A computed study of single and grouped mutations in a 64-residue minibinder against a nucleotidyltransferase-domain protein

The binder covered a mostly greasy patch on the polymerase nucleotidyl transferase domain-containing protein from Eubacteriales. The patch was formed by two helical stretches and a neighboring strand, with charged residues around its rim. No binding was measured for this document: the structures, and every effect described from them, are computed predictions.

Target sequence: MPQTSNRVNEIVRQYLSALSQNGVPIQAAYLFGSQAKGTAGPYSDIDLIVISKAFKDMPQWRRWEILGDALAEVMEPIEVRGYTPEEIDQAQKQRAGFLYEILSGPETVEYRL
Starting binder sequence: DEEDEESESLYVTYDPERNELRFYLVIGDDAFEFTLDLGGDRDDYPEFYRRLRRELEEYRRRRR

Here is the predicted structure of the unmutated complex.
């Protein structure tokens, strides 16, 4: 079973709260990578995927800006990607690729909001 | 063939050692990094994002 520390969970929730306060409603988030697998070292990044309807019809640079603004507020070593629910649904239908591998991974931790 | 679509990964991370945001675009074998110094003047952030937008749009034009 993957082990996620209380500190990592606190940081993830802090980041999601910052996004919500900035007007980005969060449908779900996924923690993956070494933190989710329990293989993280003391300096490992927190690998996070955020799902929001707010990303619909946004150009890519705007997603960067929104994700970055919230990251500048919390100042934690998070590596974050943003997707719409529709992009998640499409990845599930394709059953292939980076996003599908993350979503189907046995160690991936889901945060529902 | 594979419909000639490349996977695209776009993410941002914070580097606490340098107090920087790092913005990454990965498309196929190409990787681009853009850096925002959070120790700088906040009034400069809009110009950074305008430059970021411009560079991304130029990259996409060249691939077409």
């Amino acid at each position: 079973m993957p082990q996620t520390s209380n500190r990592v969970n606190e940081i993830v929730r802090q980041y999601l709260s910052a996004l919500s306060q900035n007007g980005v409603p969060i449908q779900a988030a996924y923690l993956f990578g070494s933190q989710a697998k329990g293989t993280a070292g003391p300096y490992s990044d927190i690998d996070l995927i955020v799902i929001s309807k707010a990303f619909k019809d946004m150009p890519q640079w705007r997603r960067w800006e929104i994700l970055g603004d919230a990251l500048a507020e919390v100042m934690e070593p998070i590596e974050v990607r943003g997707y719409t629910p529709e992009e998640i649904d499409q990845a599930q239908k394709q059953r292939a690729g980076f996003l599908y591998e993350i979503l189907s991974g046995p160690e991936t931790v889901e945060y529902r909001l | 063939d594979e419909e000639d679509e490349e996977s695209e990964s776009l993410y941002v991370t914070y580097d606490p050692e340098r107090n920087e945001l790092r913005f990454y675009l990965v498309i196929g074998d190409d990787a681009f990094e853009f850096t925002l110094d959070l120790g700088g003047d906040r009034d400069d952030y809009p110009e950074f994002y305008r430059r970021l937008r411009r560079e991304l749009e130029e990259y996409r034009r060249r691939r077409r």

On the target, W61, W64, L67, G68 and L71 supplied most of the helical surface, and Q60, E65 and D69 added polar groups. The target strand from I78 to R81 ran beside strand 1 of the binder, where V12 of the binder and V80 of the target were joined backbone to backbone. Side chains of strand 1 alternated: L10, V12 and Y14 of the binder faced the target's helices, while S9, Y11 and T13 faced its strand. Strand 2 (L21, F23, L25) and helix 1 (Y49, L52, R53, L56) of the binder completed the contact, largely around W64 and W61. Each trial below was compared with the reference, the best design up to that point.

Trial 1. Following V12L, in the middle of strand 1, the target was predicted to be bound about as well as by the reference, which was kept. V12 had touched L67, G68 and L71 of the target; L12 met L67, L71 and V80, and the backbone pairing with V80 survived. One greasy side chain had replaced another, which may be why little changed.

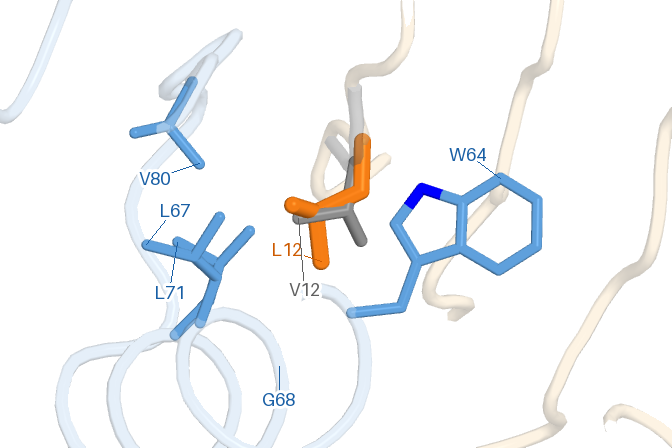
Close-up of V12L with target residues W64, L67, G68, L71 and V80; the old side chain is gray, the new one orange and the target's residues blue. Dashes in these pictures mark polar contacts in a single prediction; the text goes by what most predictions agree on, which may be fewer bonds.

Trial 2. Put simply, S9E, near the start of strand 1, was predicted to leave the binder holding the target about as before, and the reference stayed. S9 had hydrogen-bonded to R81 of the target. E9 lost that bond and lay against the target's F98 instead, so one contact was exchanged for another.

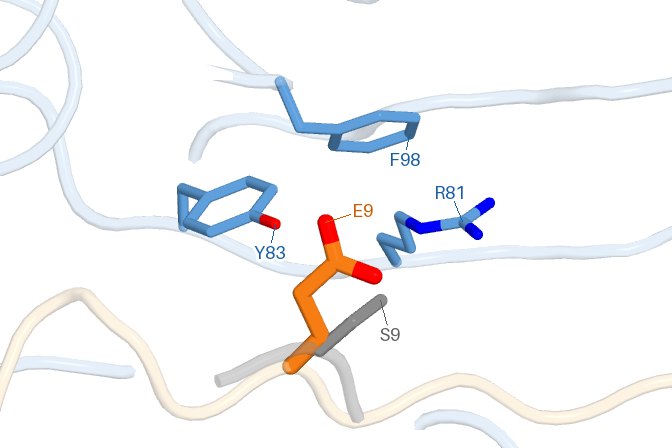
Close-up of S9E with target residues R81, Y83 and F98.

Trial 3. L52A, R53E and E57P were tried together on helix 1; binding to the target dropped, per the model, and the mutations were not kept. A52 still touched W64 and E53 still touched W61, but both L52 and the positive charge of R53 were gone. E57 had made only marginal contact with W61, and P57 made none that lasted. Proline often disturbs helices, which may have contributed, but the three effects cannot be separated.

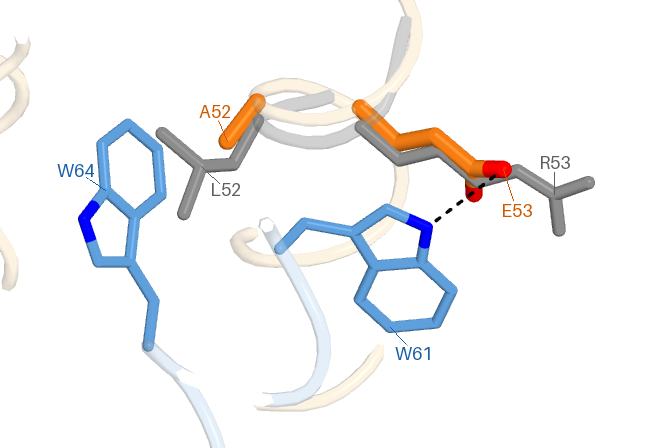
Close-up of R53E and L52A with target residues W61 and W64.

Trial 4. Following L10A, on strand 1, the target was predicted to be bound better than by the reference, and the mutation was carried forward. Both L10 and A10 touched Q60 and W64 of the target. Several contacts elsewhere disappeared, including the hydrogen bond from E8 to Q60, so the contact list does not explain the gain. A smaller side chain may simply have suited this spot better.

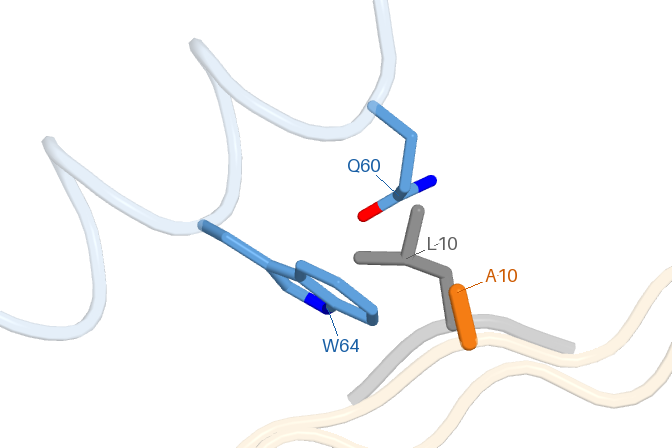
Close-up of L10A with target residues Q60 and W64.

Trial 5. Put simply, T13R on strand 1, E17R in the following loop and R53K on helix 1 were together predicted to make the binder hold the target more tightly, and all three were carried forward. T13 had bonded to the backbone of I78 and touched E79. R13 kept the E79 contact and formed a salt bridge with D45, a likely benefit of placing positive charge near target acids. R17 came only marginally close to Y43, and K53 still lay along W61. The share owed to each mutation is unknown.

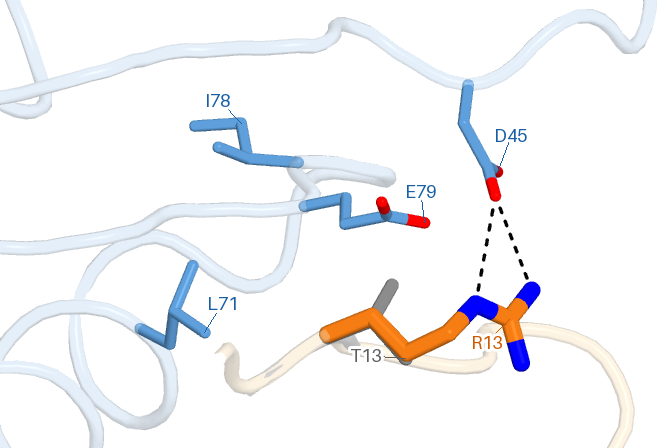
Close-up of T13R with target residues D45, L71, I78 and E79.

Trial 6. V12F was tried on strand 1; binding to the target fell sharply, per the model, and the reference stayed. V12 had met W64, L67 and L71 of the target. F12 met W64, L67 and G68 and kept the backbone pairing with V80, but the hydrogen bond from S9 to R81 was lost. The bulky ring was probably a poor fit in this part of the interface.

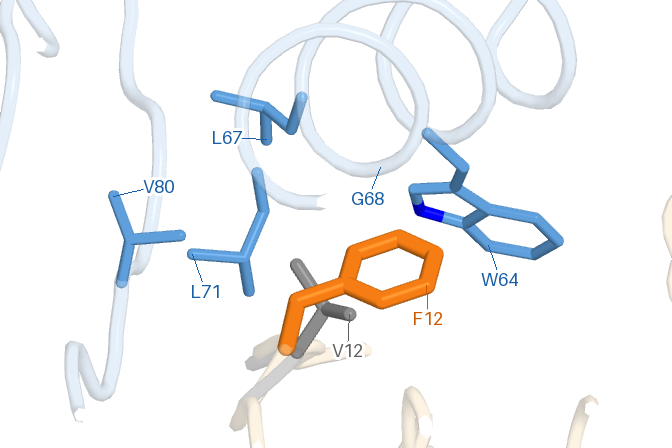
Close-up of V12F with target residues W64, L67, G68, L71 and V80.

Trial 7. Following S9E, now made beside R13, the target was predicted to be bound worse than by the reference, which was kept. E9 replaced the hydrogen bond of S9 with a salt bridge to R81 and also touched F98. On paper those contacts look favorable, and they do not explain the decline.

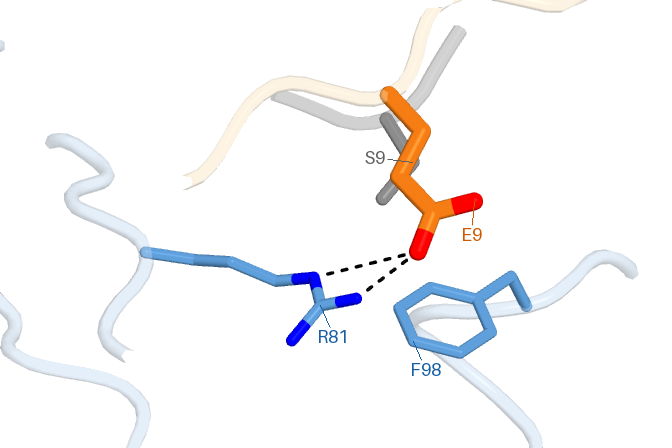
Close-up of S9E with target residues R81 and F98.

Trial 8. Put simply, V12L, repeated on the newer reference, was predicted to make the binder hold the target more tightly, and it was carried forward. L12 kept the contacts of V12 with W64, L67 and L71 and added V80, while the backbone pairing remained. The longer greasy side chain probably covered more of this nonpolar surface. Because the same mutation had made little difference in the starting design, its value appeared to depend on the surrounding sequence.

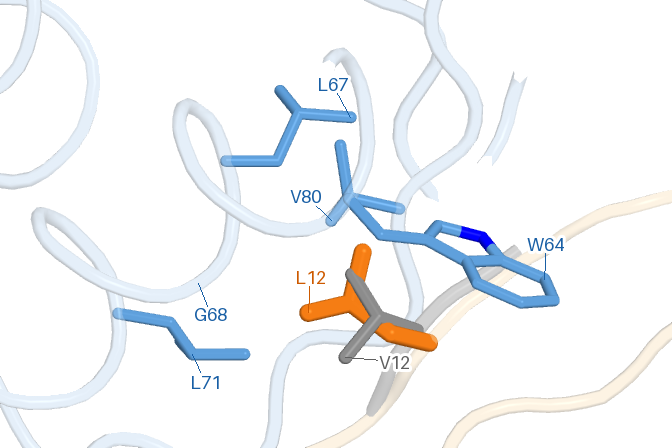
Close-up of V12L with target residues W64, L67, G68, L71 and V80.

Trial 9. Y49W was tried on helix 1; binding to the target fell sharply, per the model, and the mutation was dropped. Y49 had touched only E65 of the target, whereas W49 reached W64, E65 and G68. Meanwhile L12 lost L71 and V80, and A10 lost Q60. The larger side chain may have gained its own contacts at the expense of strand 1.

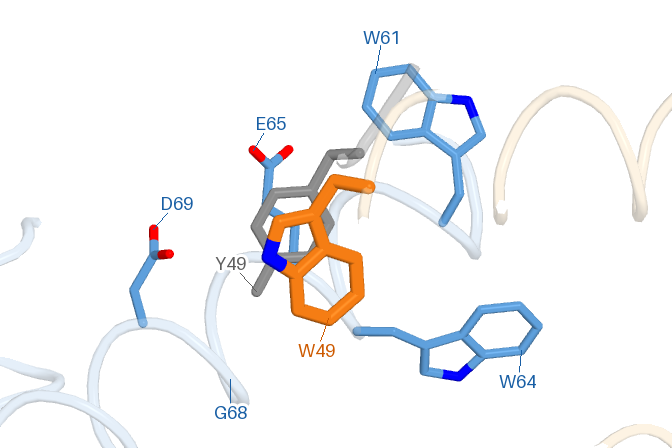
Close-up of Y49W with target residues W61, W64, E65, G68 and D69.

Trial 10. Following L12Y, on strand 1, the target was predicted to be bound far worse than by the reference, which stayed in place. Y12 formed a hydrogen bond to the backbone of W64 and kept the V80 backbone pairing, but its side chain no longer met L71 or V80. A bulky, partly polar ring was probably ill suited to a place where leucine had made only greasy contacts.

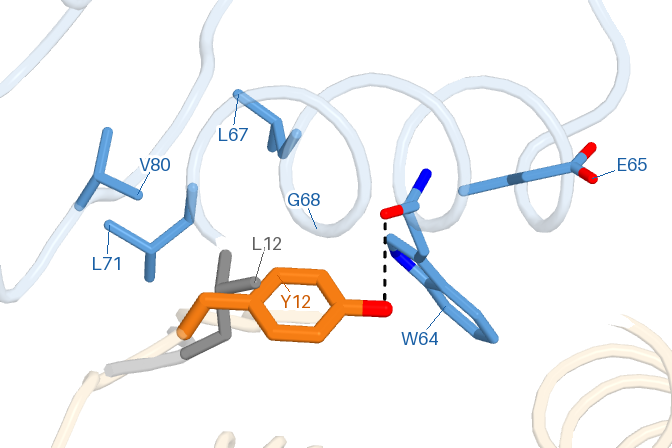
Close-up of L12Y with target residues W64, E65, L67, G68, L71 and V80.

Trial 11. Put simply, E6P, in the loop before strand 1, was predicted to leave the binder holding the target about as before, and the reference was unchanged. Neither E6 nor P6 made a lasting contact with the target, which fits the small effect.

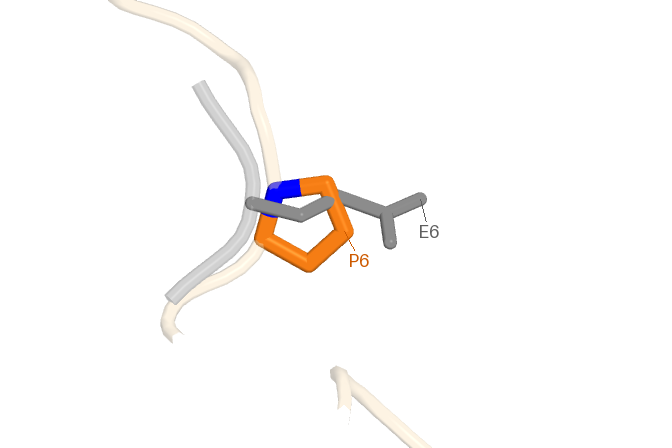
Close-up of E6P, with no target residue close enough to be drawn.

Trial 12. E6P, Y49W and L52I were tried together; binding to the target dropped, per the model, and none was kept. P6 again had no contact. W49 touched W64 and E65, but I52 lost the contact that L52 had made with W64, and L12 lost V80. Loss of greasy contact may have contributed, though the group does not show which mutation mattered most.

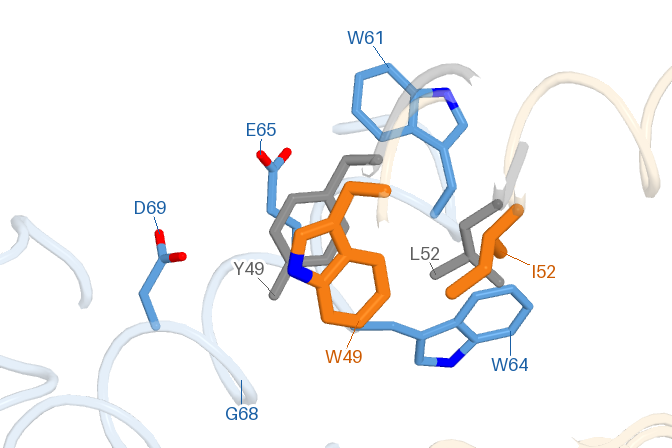
Close-up of Y49W and L52I with target residues W61, W64, E65, G68 and D69.

Trial 13. Following E2Y, near the start of the chain, the target was predicted to be bound about as well as by the reference, which was retained. Neither side chain had a steady contact with the target, so an aromatic residue here had nothing evident to act on.

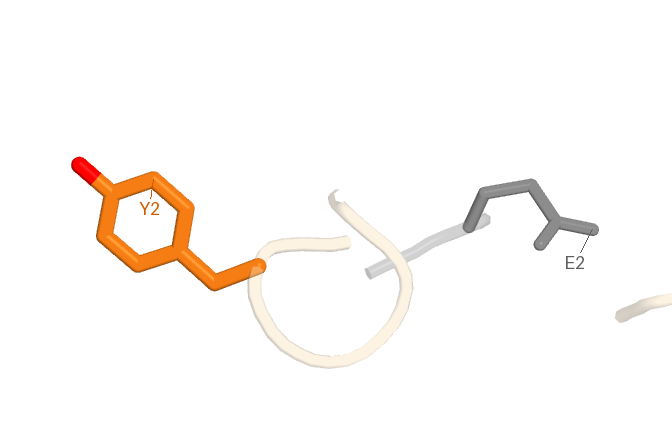
Close-up of E2Y, the old binder laid onto the new pose, with no target residue close enough to be drawn.

Trial 14. Put simply, L21I, on strand 2, was predicted to leave the binder holding the target about as before, and the reference stayed. L21 had met G68 and L71 of the target; I21 met both and added A72. The two side chains are similar in size and equally greasy, which probably accounts for the small difference.

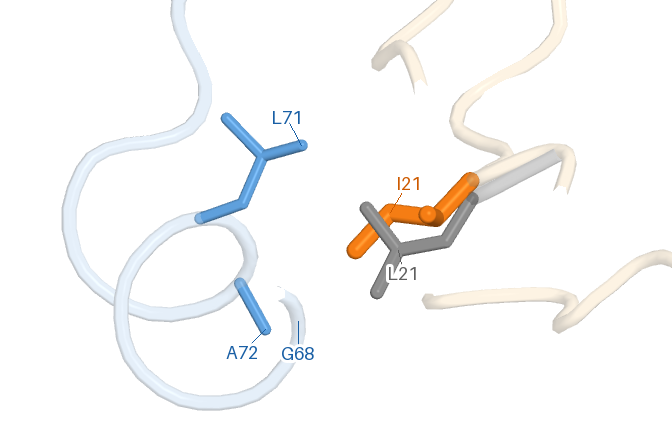
Close-up of L21I with target residues G68, L71 and A72.

Trial 15. F23V was tried on strand 2; binding to the target dropped, per the model, and the mutation was not kept. F23 had lain against W64, and the smaller V23 did not reach it steadily. Y49 gained a W64 contact, but L12 lost L71 and V80. Losing the aromatic contact at position 23 was a likely cause.

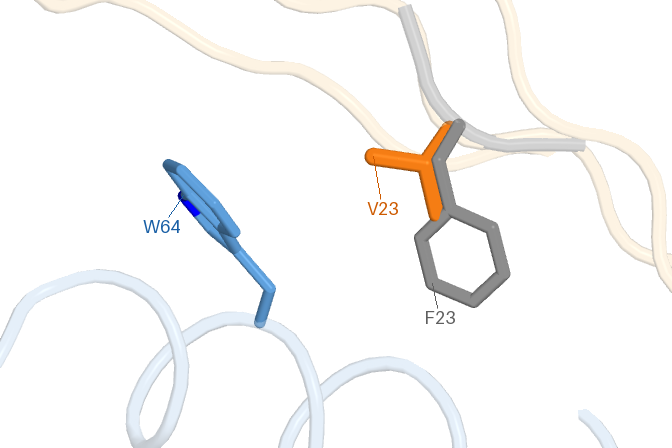
Close-up of F23V with target residue W64.

Trial 16. Following L25K, on strand 2, the target was predicted to be bound far worse than by the reference, which was kept. L25 had rested on W64; K25 had no lasting contact with the target. Swapping a greasy side chain for a charged one probably weakened the nonpolar cluster around W64.

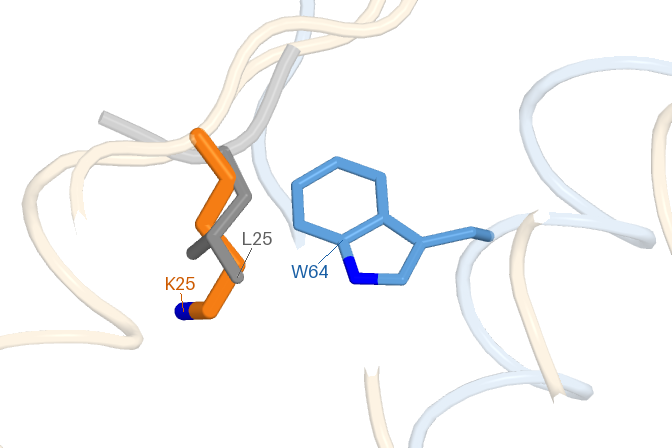
Close-up of L25K with target residue W64.

Trial 17. Put simply, A10R, on strand 1, was predicted to make the binder hold the target less tightly, and A10 was retained. R10 gained a hydrogen bond to Q60 but gave up the contact of A10 with W64, and L25 lost W64 as well. A long, charged side chain was probably a poor replacement for a small one here.

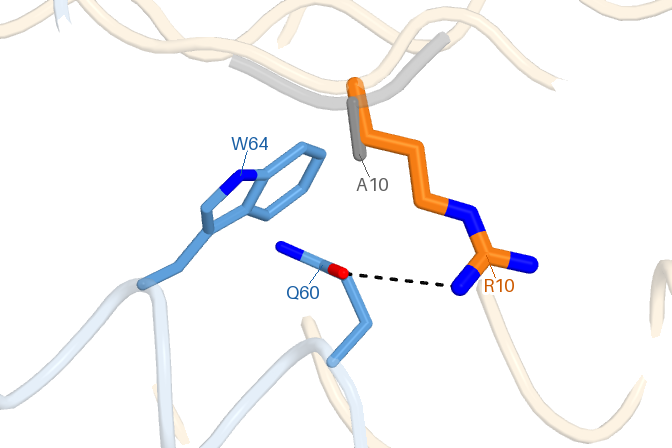
Close-up of A10R with target residues Q60 and W64.

Trial 18. F23M and Y24R on strand 2 were tried with L56W on helix 1; binding to the target fell sharply, per the model, and the reference stayed. M23 kept the W64 contact, R24 lost a marginal one, and W56 added W61 to the Q60 and W64 contacts of L56. L12 again lost L71 and V80. The gain at position 56 did not offset the decline, whose source cannot be assigned to one mutation.

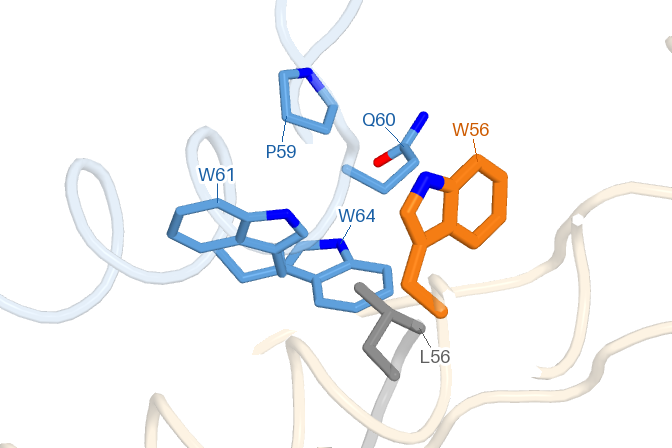
Close-up of L56W, the old binder laid onto the new pose, with target residues P59, Q60, W61 and W64.

Trial 19. Following A10Y and R13Q on strand 1 and R60K on helix 1, the target was predicted to be bound far worse than by the reference, which was kept. A10 had touched Q60 and W64, R13 had touched E79, and R60 had come marginally close to Q60. The model did not settle on a reliable placement for the variant, so its new contacts cannot be read. Greater bulk at position 10 and lost charge at position 13 may both have hurt.

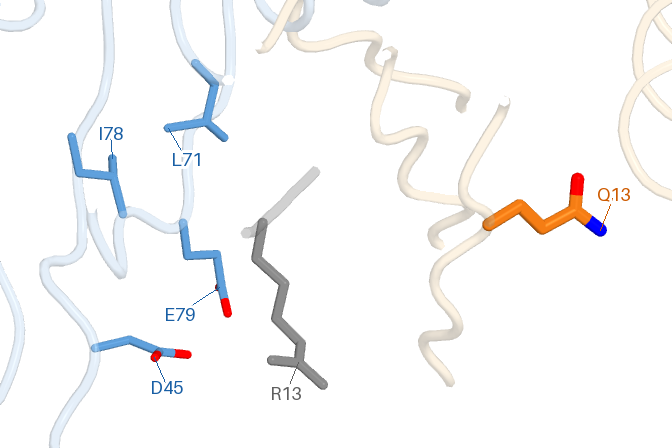
Close-up of R13Q, the variant laid onto the earlier design's pose, with target residues D45, L71, I78 and E79.

The best design overall was therefore the reference set in trial 8, carrying L10A, V12L, T13R, E17R and R53K. It was predicted to bind far better than the starting design, with a confidently modelled interface.

Final binder sequence: DEEDEESESAYLRYDPRRNELRFYLVIGDDAFEFTLDLGGDRDDYPEFYRRLKRELEEYRRRRR

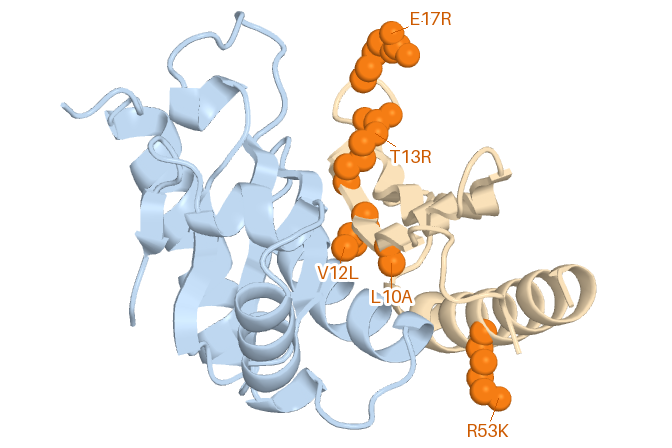
The whole final complex, with the target pale blue, the binder pale orange and the side chains that differ from the start shown as orange spheres.

Taken together, the predictions favored a binder that laid strand 1 along the target's I78 to R81 strand and kept a greasy face against W64, L67, G68 and L71. Position 12 was central: leucine was preferred in the later design, while phenylalanine and tyrosine were strongly disfavored. Position 10 favored small alanine, and arginine there was a step down. On strand 2, position 21 accepted leucine or isoleucine, position 23 favored phenylalanine over valine, and position 25 needed a greasy residue, not lysine. On helix 1, Y49 was better left alone than enlarged to tryptophan, and L52 was best kept provisionally, since its replacements were tested only in groups. Positive charge at positions 13 and 53 was compatible with the best design; R13 lay near the acidic D45 and E79, but its separate benefit was never isolated. S9 was safer than glutamate, even though glutamate could pair with R81. Positions 2 and 6, away from the target, offered little to gain. The predictions warned most clearly against bulky rings at position 12, charge in the greasy core, and judging a mutation only by the new contacts it makes.